Mutating a minibinder against a PepSY-like protein

The target is a putative beta-lactamase-inhibitor-like, PepSY-like domain-containing protein from Cytophagales, and the sequence used may be a single domain of it. The site is a face of beta strands bordered by loops and helical segments. Every structure and outcome here is a prediction, and none draws on a binding measurement.

Target sequence: MKRNTASLTTLAIALSTVVFAQRLAADKVPAAIKQAFAKAYPTAKAVKWDKEGKDYEASFEQGEDELSVVFDEKGQVLETEKEIKFSELPAAVQQALKGKKVKEAAIIMKGGKTMYEAEVGGKDLMFDSEGKPIK

Starting binder, 65 residues: QSELDNTEGVDLAEFRRQYAGPSDSLLRIAIQMLRQLIEAGPATPEQRRFYRILLAGYRARRAAQ

Structure prediction before any mutation:
Amino acid sequence: MKRNTASLTTLAIALSTVVFAQRLAADKVPAAIKQAFAKAYPTAKAVKWDKEGKDYEASFEQGEDELSVVFDEKGQVLETEKEIKFSELPAAVQQALKGKKVKEAAIIMKGGKTMYEAEVGGKDLMFDSEGKPIK
Amino acid sequence: QSELDNTEGVDLAEFRRQYAGPSDSLLRIAIQMLRQLIEAGPATPEQRRFYRILLAGYRARRAAQ
């Protein structure tokens, strides 16, 4: 039996350890984290929360943009992500993806640097600003 | 204006090595993403340093046009 709604993307990134995200009702998110979020993104809409290990991720809309932000348990921002068009990726990243069918692309800001994500064939490929793959 | 936007002394070598590839519009996107966090107050020193690097590089590139 097949479901029409495919489950979506769980989360980003990126790292050594894969963490399973759990959807979290807003009243289960610590007040300090909700305060930090509301202060940083006062016009956010369609906010969804996920628990990511000990971290908290908000996925939301801001105007026509789709964003996410990851907070540690103290409310400090660890990572932000914004969905962008393929044509907005750095030219070197576009070249690295030449001939591939890219479904979604994003810019990610983490650890004082930018990274770029492209979804190809159900997998998330990661690149630096110069088009070099990141594991 | 804001001390945050003061790009005096920023090392453009890092910008040229790692961040010169992105278009002006992509740099503006990145700068705005960081500014939104920094103006809200909880930005880390590393996020503030990164913002200044991108802003300095962006300004230098715009000035050369």

The binder has three helices, and the second makes most of the starting contacts. Its L26, A30, M33, L34 and L37 lie across a stretch of target running from P90 and Y116, past M109 and T80, to Y41 and V77. Its Q36 and A40 meet the target's helix around K39 and A40. Each round mutates the binder and compares the result with the incumbent, the best design so far.

1. What does A40→S do at the far end of the binder's second helix? The mutation is computed to be unfavorable. The binder's alanine rests against the target's K39 and A40 and makes a backbone hydrogen bond to K39. Serine keeps all of this, so the contacts leave the decline unexplained, although serine is generally less suited to a helix than alanine.

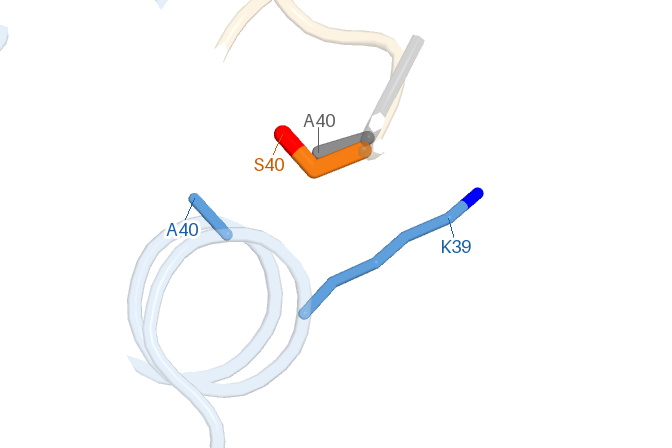
Binder A40→S beside the target's K39 and A40, with the old side chain gray, the new one orange and target residues blue. Here and below, any dashes link polar atoms that lie close in one sampled model; only those that persist from model to model count as bonds in the text.

2. How does L34→Q fare, midway along the same helix? It is computed to be favorable and becomes the incumbent. Leucine packs against the target's M109, whereas glutamine hydrogen-bonds to the target's T80, so a long side chain with a polar tip may suit this mixed surface. Other contacts shift too: the binder's L26 moves from the target's P90 and Y116 to K82 and I84, and the binder's Q18 loses its backbone bond to the target's S129.

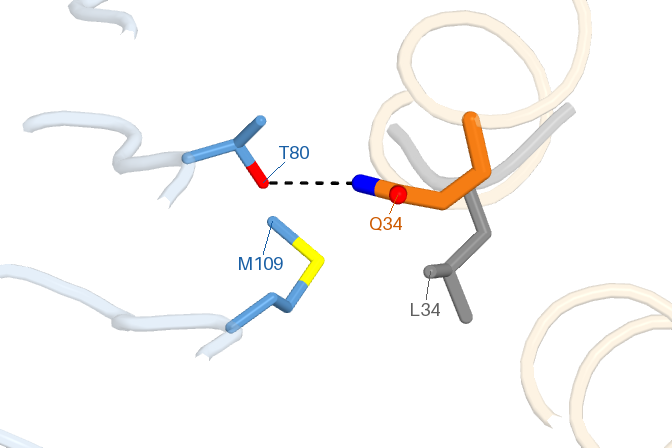
Binder L34→Q with the target's T80 and M109.

3. What happens to A40→S with Q34 in place? Here it is computed to be strongly unfavorable. The alanine has its usual backbone bond and packing at the target's K39 and A40, but the serine variant yields no reliable placement on the target, so no particular contact can be blamed.

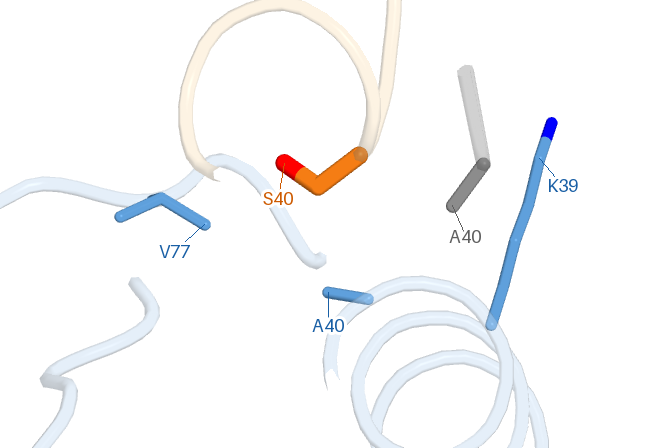
Binder A40→S near the target's K39, A40 and V77.

4. What comes of F50→R in the binder's third helix? The computed effect is highly unfavorable. Phenylalanine lies against the target's M109, G112, K113 and T114. With arginine, the model settles on no dependable arrangement of the complex. A flexible, positively charged chain is plausibly a poor substitute for a nonpolar ring, especially beside a lysine.

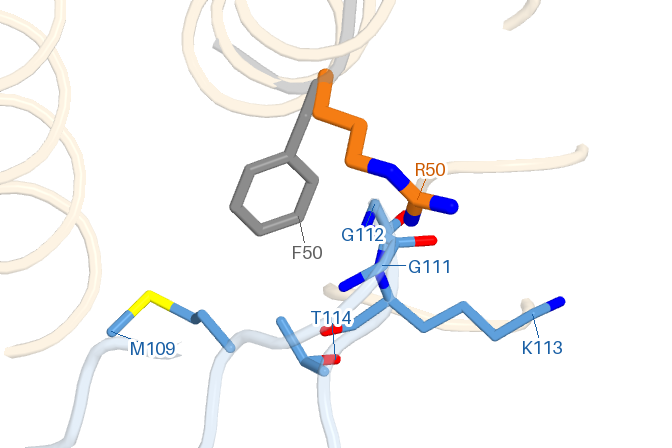
Binder F50→R laid onto the earlier design's pose, with the target's M109 and G111 to T114.

5. And F50→Q, which is polar but uncharged? This is also computed to be very unfavorable. Of the ring's four target partners, glutamine keeps only G112. The binder's Y19 trades its hydrogen bond to the target's G112 backbone for one to T114. Since a neutral residue does badly too, lost nonpolar packing is a likelier common cause than charge.

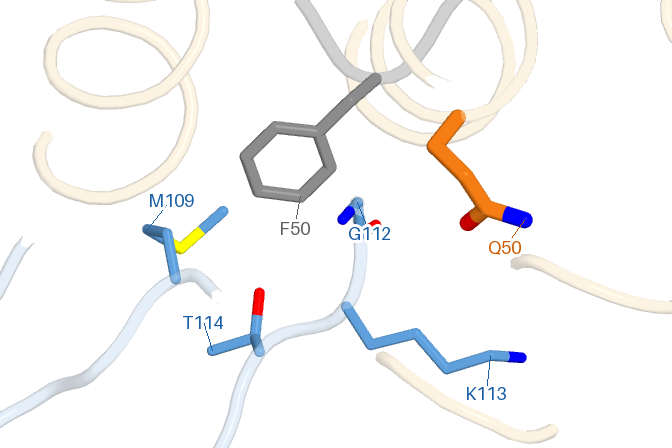
Binder F50→Q with the target's M109, G112, K113 and T114.

6. What does A40→K bring to the second helix? A large unfavorable change is computed. The binder gives up alanine's backbone bond and close packing, and the lysine only grazes the target's K39 and P42. The binder's M33 also loses a backbone bond to the target's Y41. A long chain probably keeps the two helices from meeting closely, and a positive charge near K39 is unlikely to help.

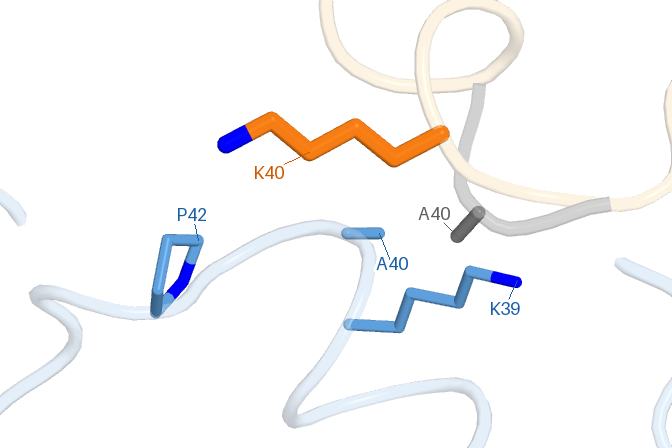
Binder A40→K with the target's K39, A40 and P42.

7. How does P22→D play out in the loop before the second helix? The mutation is computed to be favorable and joins Q34 in the new incumbent. Proline only brushes the target's I107 and Y116. Aspartate packs against Y116 and hydrogen-bonds to the target's T114, Y116 and S129. All three carry hydroxyl groups, natural partners for a carboxylate, which likely explains the gain. The binder's L26 also returns to the target's P90 and Y116.

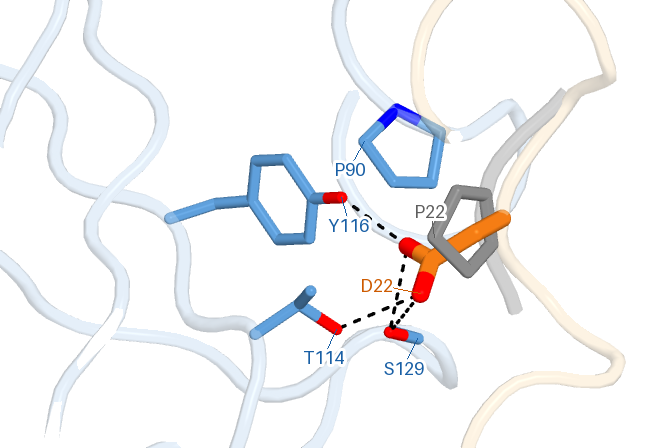
Binder P22→D with the target's P90, T114, Y116 and S129, the old binder laid onto the new pose.

8. What about A40→V, a modest step up in size? It is computed to be sharply unfavorable. Valine packs on the target's A40 and V77 but loses both the packing and the backbone bond at K39. The binder's D22 also lets go of the target's S129. Even this small branched group seems to disturb the approach that alanine allows.

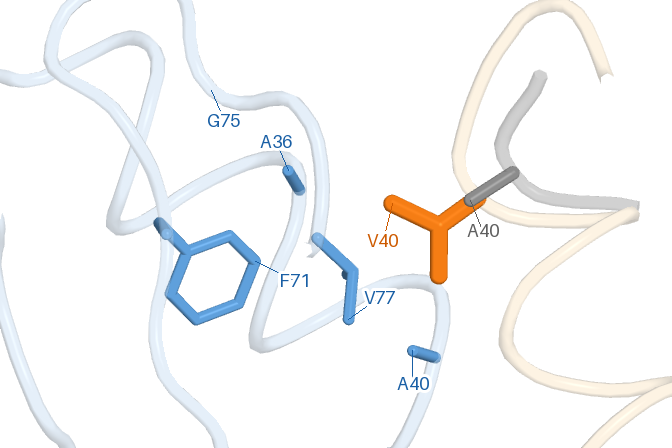
Binder A40→V with the target's A36, A40 and V77, the old binder laid onto the new pose.

9. Where does A40→S stand with both Q34 and D22 present? Once more it is computed to be heavily unfavorable. Serine still packs on the target's K39 and A40, but its side chain now bonds to the K39 backbone, replacing the bond made by the binder's own backbone. Such a small change hardly accounts for the size of the drop, though it shows that a new hydrogen bond need not be a gain.

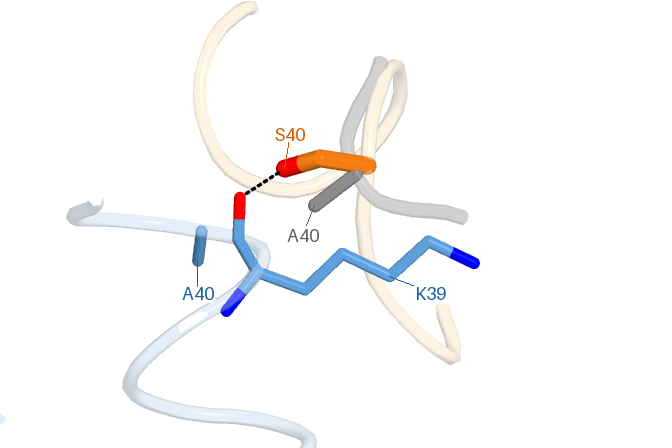
Binder A40→S against the target's K39 and A40.

10. What does an aromatic ring do there, in A40→F? The result is computed to be unfavorable. Phenylalanine makes only glancing contact with the target's K39 and A40, and the backbone bond is gone. Every replacement tried is larger than alanine, which suggests a tight spot. The penalty does not simply follow size, however, since this ring costs less than valine.

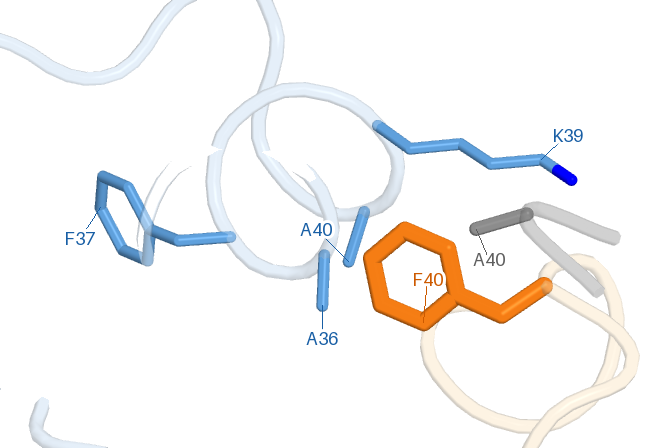
Binder A40→F with the target's A36, F37, K39 and A40.

11. How is L26→N received, early in the second helix? Its computed effect is unfavorable. Leucine packs on the target's P90 and Y116. Asparagine leaves P90, packs on I107 and Y116, and hydrogen-bonds to Y116 and the E88 backbone. Meanwhile the binder's Q34, which touches the target's M109 in the incumbent, loses that contact. The new bonds apparently fail to repay the cost of taking an amide out of water and giving up leucine's nonpolar surface.

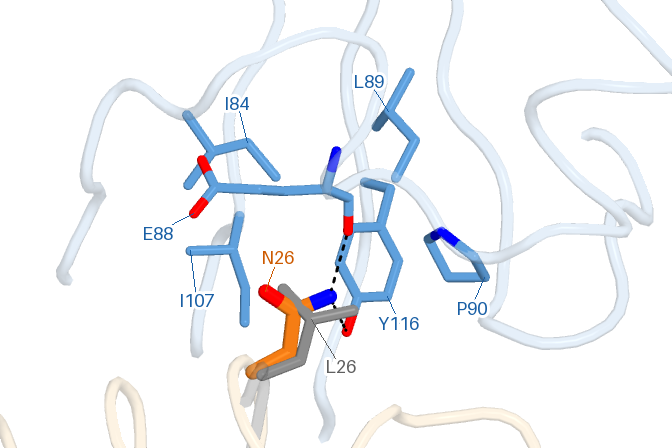
Binder L26→N with the target's E88, P90, I107 and Y116.

12. What follows from R17→Y in the binder's first helix? It is computed to be markedly unfavorable. Arginine has no lasting contact with the target, and tyrosine just skims the target's E130. The interface offers no explanation, and the cause may lie in the binder's own fold or charge.

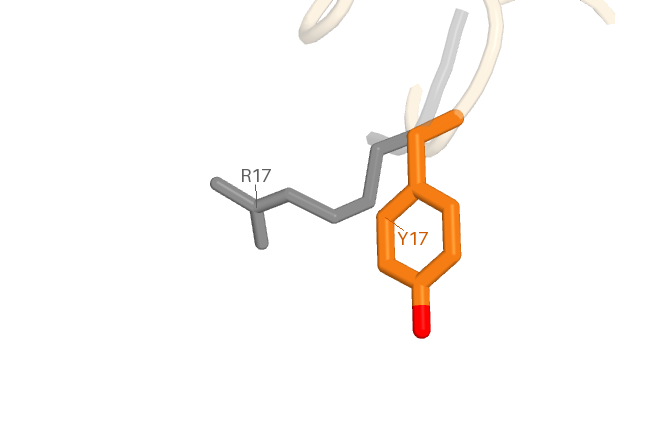
Binder R17→Y, with no target residue close enough to be drawn.

13. What is the effect of G21→D, next door to D22? This mutation is computed to be strongly unfavorable. Glycine lightly touches the target's P90 and S129, while aspartate finds no steady partner. The binder's D22 stops packing on the target's Y116, and its A30 comes off the target's M109. Glycine permits backbone angles that other residues resist, so the loop may need it to position D22. Adjacent negative charges could also repel.

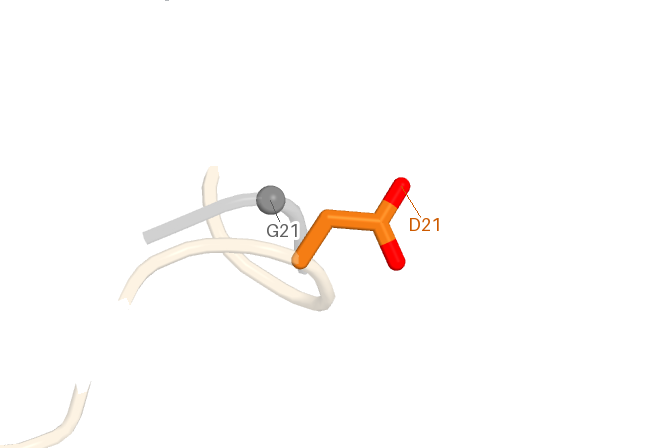
Binder G21→D, the old binder laid onto the new pose, with no target residue near enough to be drawn.

14. What does Q18→E change in the first helix? It is computed to be about neutral, and the incumbent stays. Glutamine sits at the fringe, brushing the target's K113 and S129, and glutamate brushes only S129. The binder's D22 loses its bond to S129 at no evident cost, so that bond alone seems dispensable.

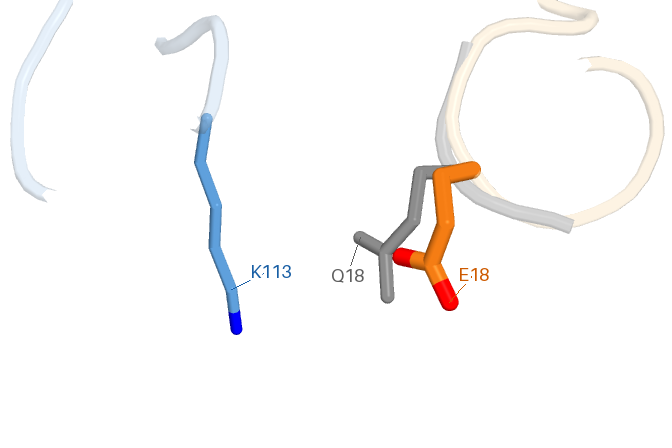
Binder Q18→E near the target's K113.

15. How does D22→N compare, with a similar shape but no charge? The swap is computed to be very unfavorable. Asparagine keeps the hydrogen bonds to the target's T114 and Y116 but loses the one to S129 and the packing on Y116. Farther away, the binder's Q36 loses its bond to the target's Q62. Given round 14, the carboxylate itself probably matters more than the S129 bond, since a charged group generally accepts stronger hydrogen bonds than an amide.

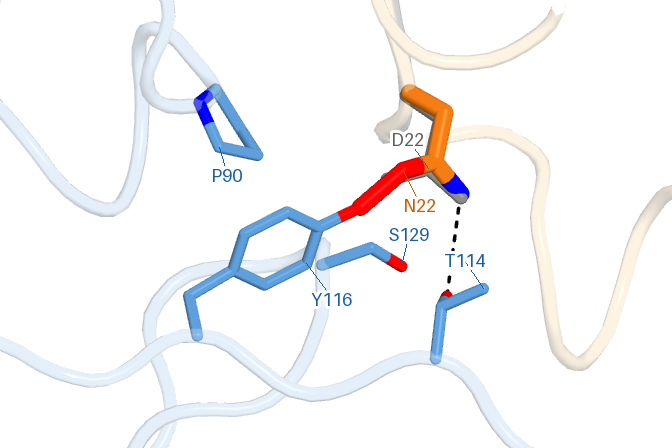
Binder D22→N with the target's P90, T114, Y116 and S129.

16. What does one added hydroxyl do, in F50→Y? The outcome is computed to be highly unfavorable. Phenylalanine packs on the target's M109, G112 and K113, whereas tyrosine touches only G111 and G112. The binder's A40 also loses its backbone bond to the target's K39. Aromaticity is evidently not enough. Like glutamine, tyrosine has a polar tip and loses M109, which suggests that this spot prefers a wholly nonpolar side chain.

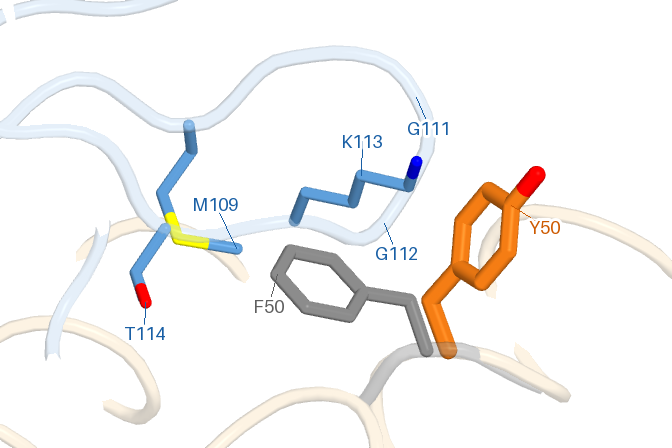
Binder F50→Y with the target's M109 and G111 to T114.

17. What happens when Q34→A shortens the side chain? A large unfavorable effect is computed. Both residues pack on the target's M109, so the local contacts say little. The losses appear elsewhere: the binder's Y19 gives up its bond to the target's G112 backbone and its packing on T114, and the binder's D22 loses its bond to T114. Glutamine may help hold the binder in an orientation that allows these contacts.

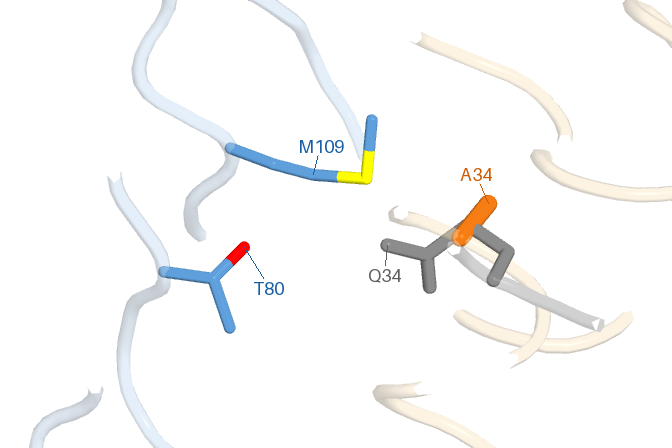
Binder Q34→A with the target's T80 and M109.

The best design overall is the incumbent from round 7, carrying L34→Q + P22→D. It is computed to be far more favorable than the starting binder, and its interface is predicted with confidence.

Final binder: QSELDNTEGVDLAEFRRQYAGDSDSLLRIAIQMQRQLIEAGPATPEQRRFYRILLAGYRARRAAQ

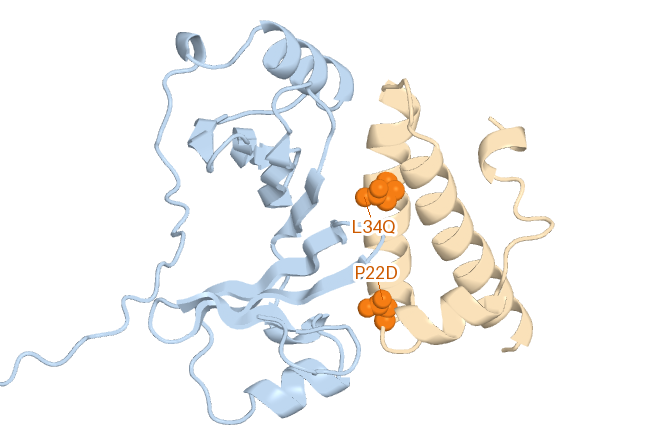
The whole final complex, with the target pale blue, the binder pale orange and the side chains that differ from the start as orange spheres.

Against this target, the predictions favor a nonpolar core with a few well-placed polar groups. The binder's L26 covers the target's P90 and Y116, and its F50 lies on the target's M109, G112 and K113. The binder's A30, M33 and L37 complete the core over the target's M109, T80 to K82, Y41 and V77, while its Y19 and Q36 add hydrogen bonds at either end. These five are never mutated, so their best side chains remain open.

At binder position 22, the predictions favor aspartate facing the target's T114, Y116 and S129, with glycine just before it. At 34 they favor glutamine over leucine or alanine, although in the final model it packs on M109 and the T80 bond of round 2 is absent. At 40 they favor alanine, small enough to sit against the target's helix. Position 18 accepts glutamine or glutamate. The changes they advise against are polar groups at 26 or 50, anything larger than alanine at 40, loss of the charge at 22, aspartate at 21 and tyrosine in place of R17.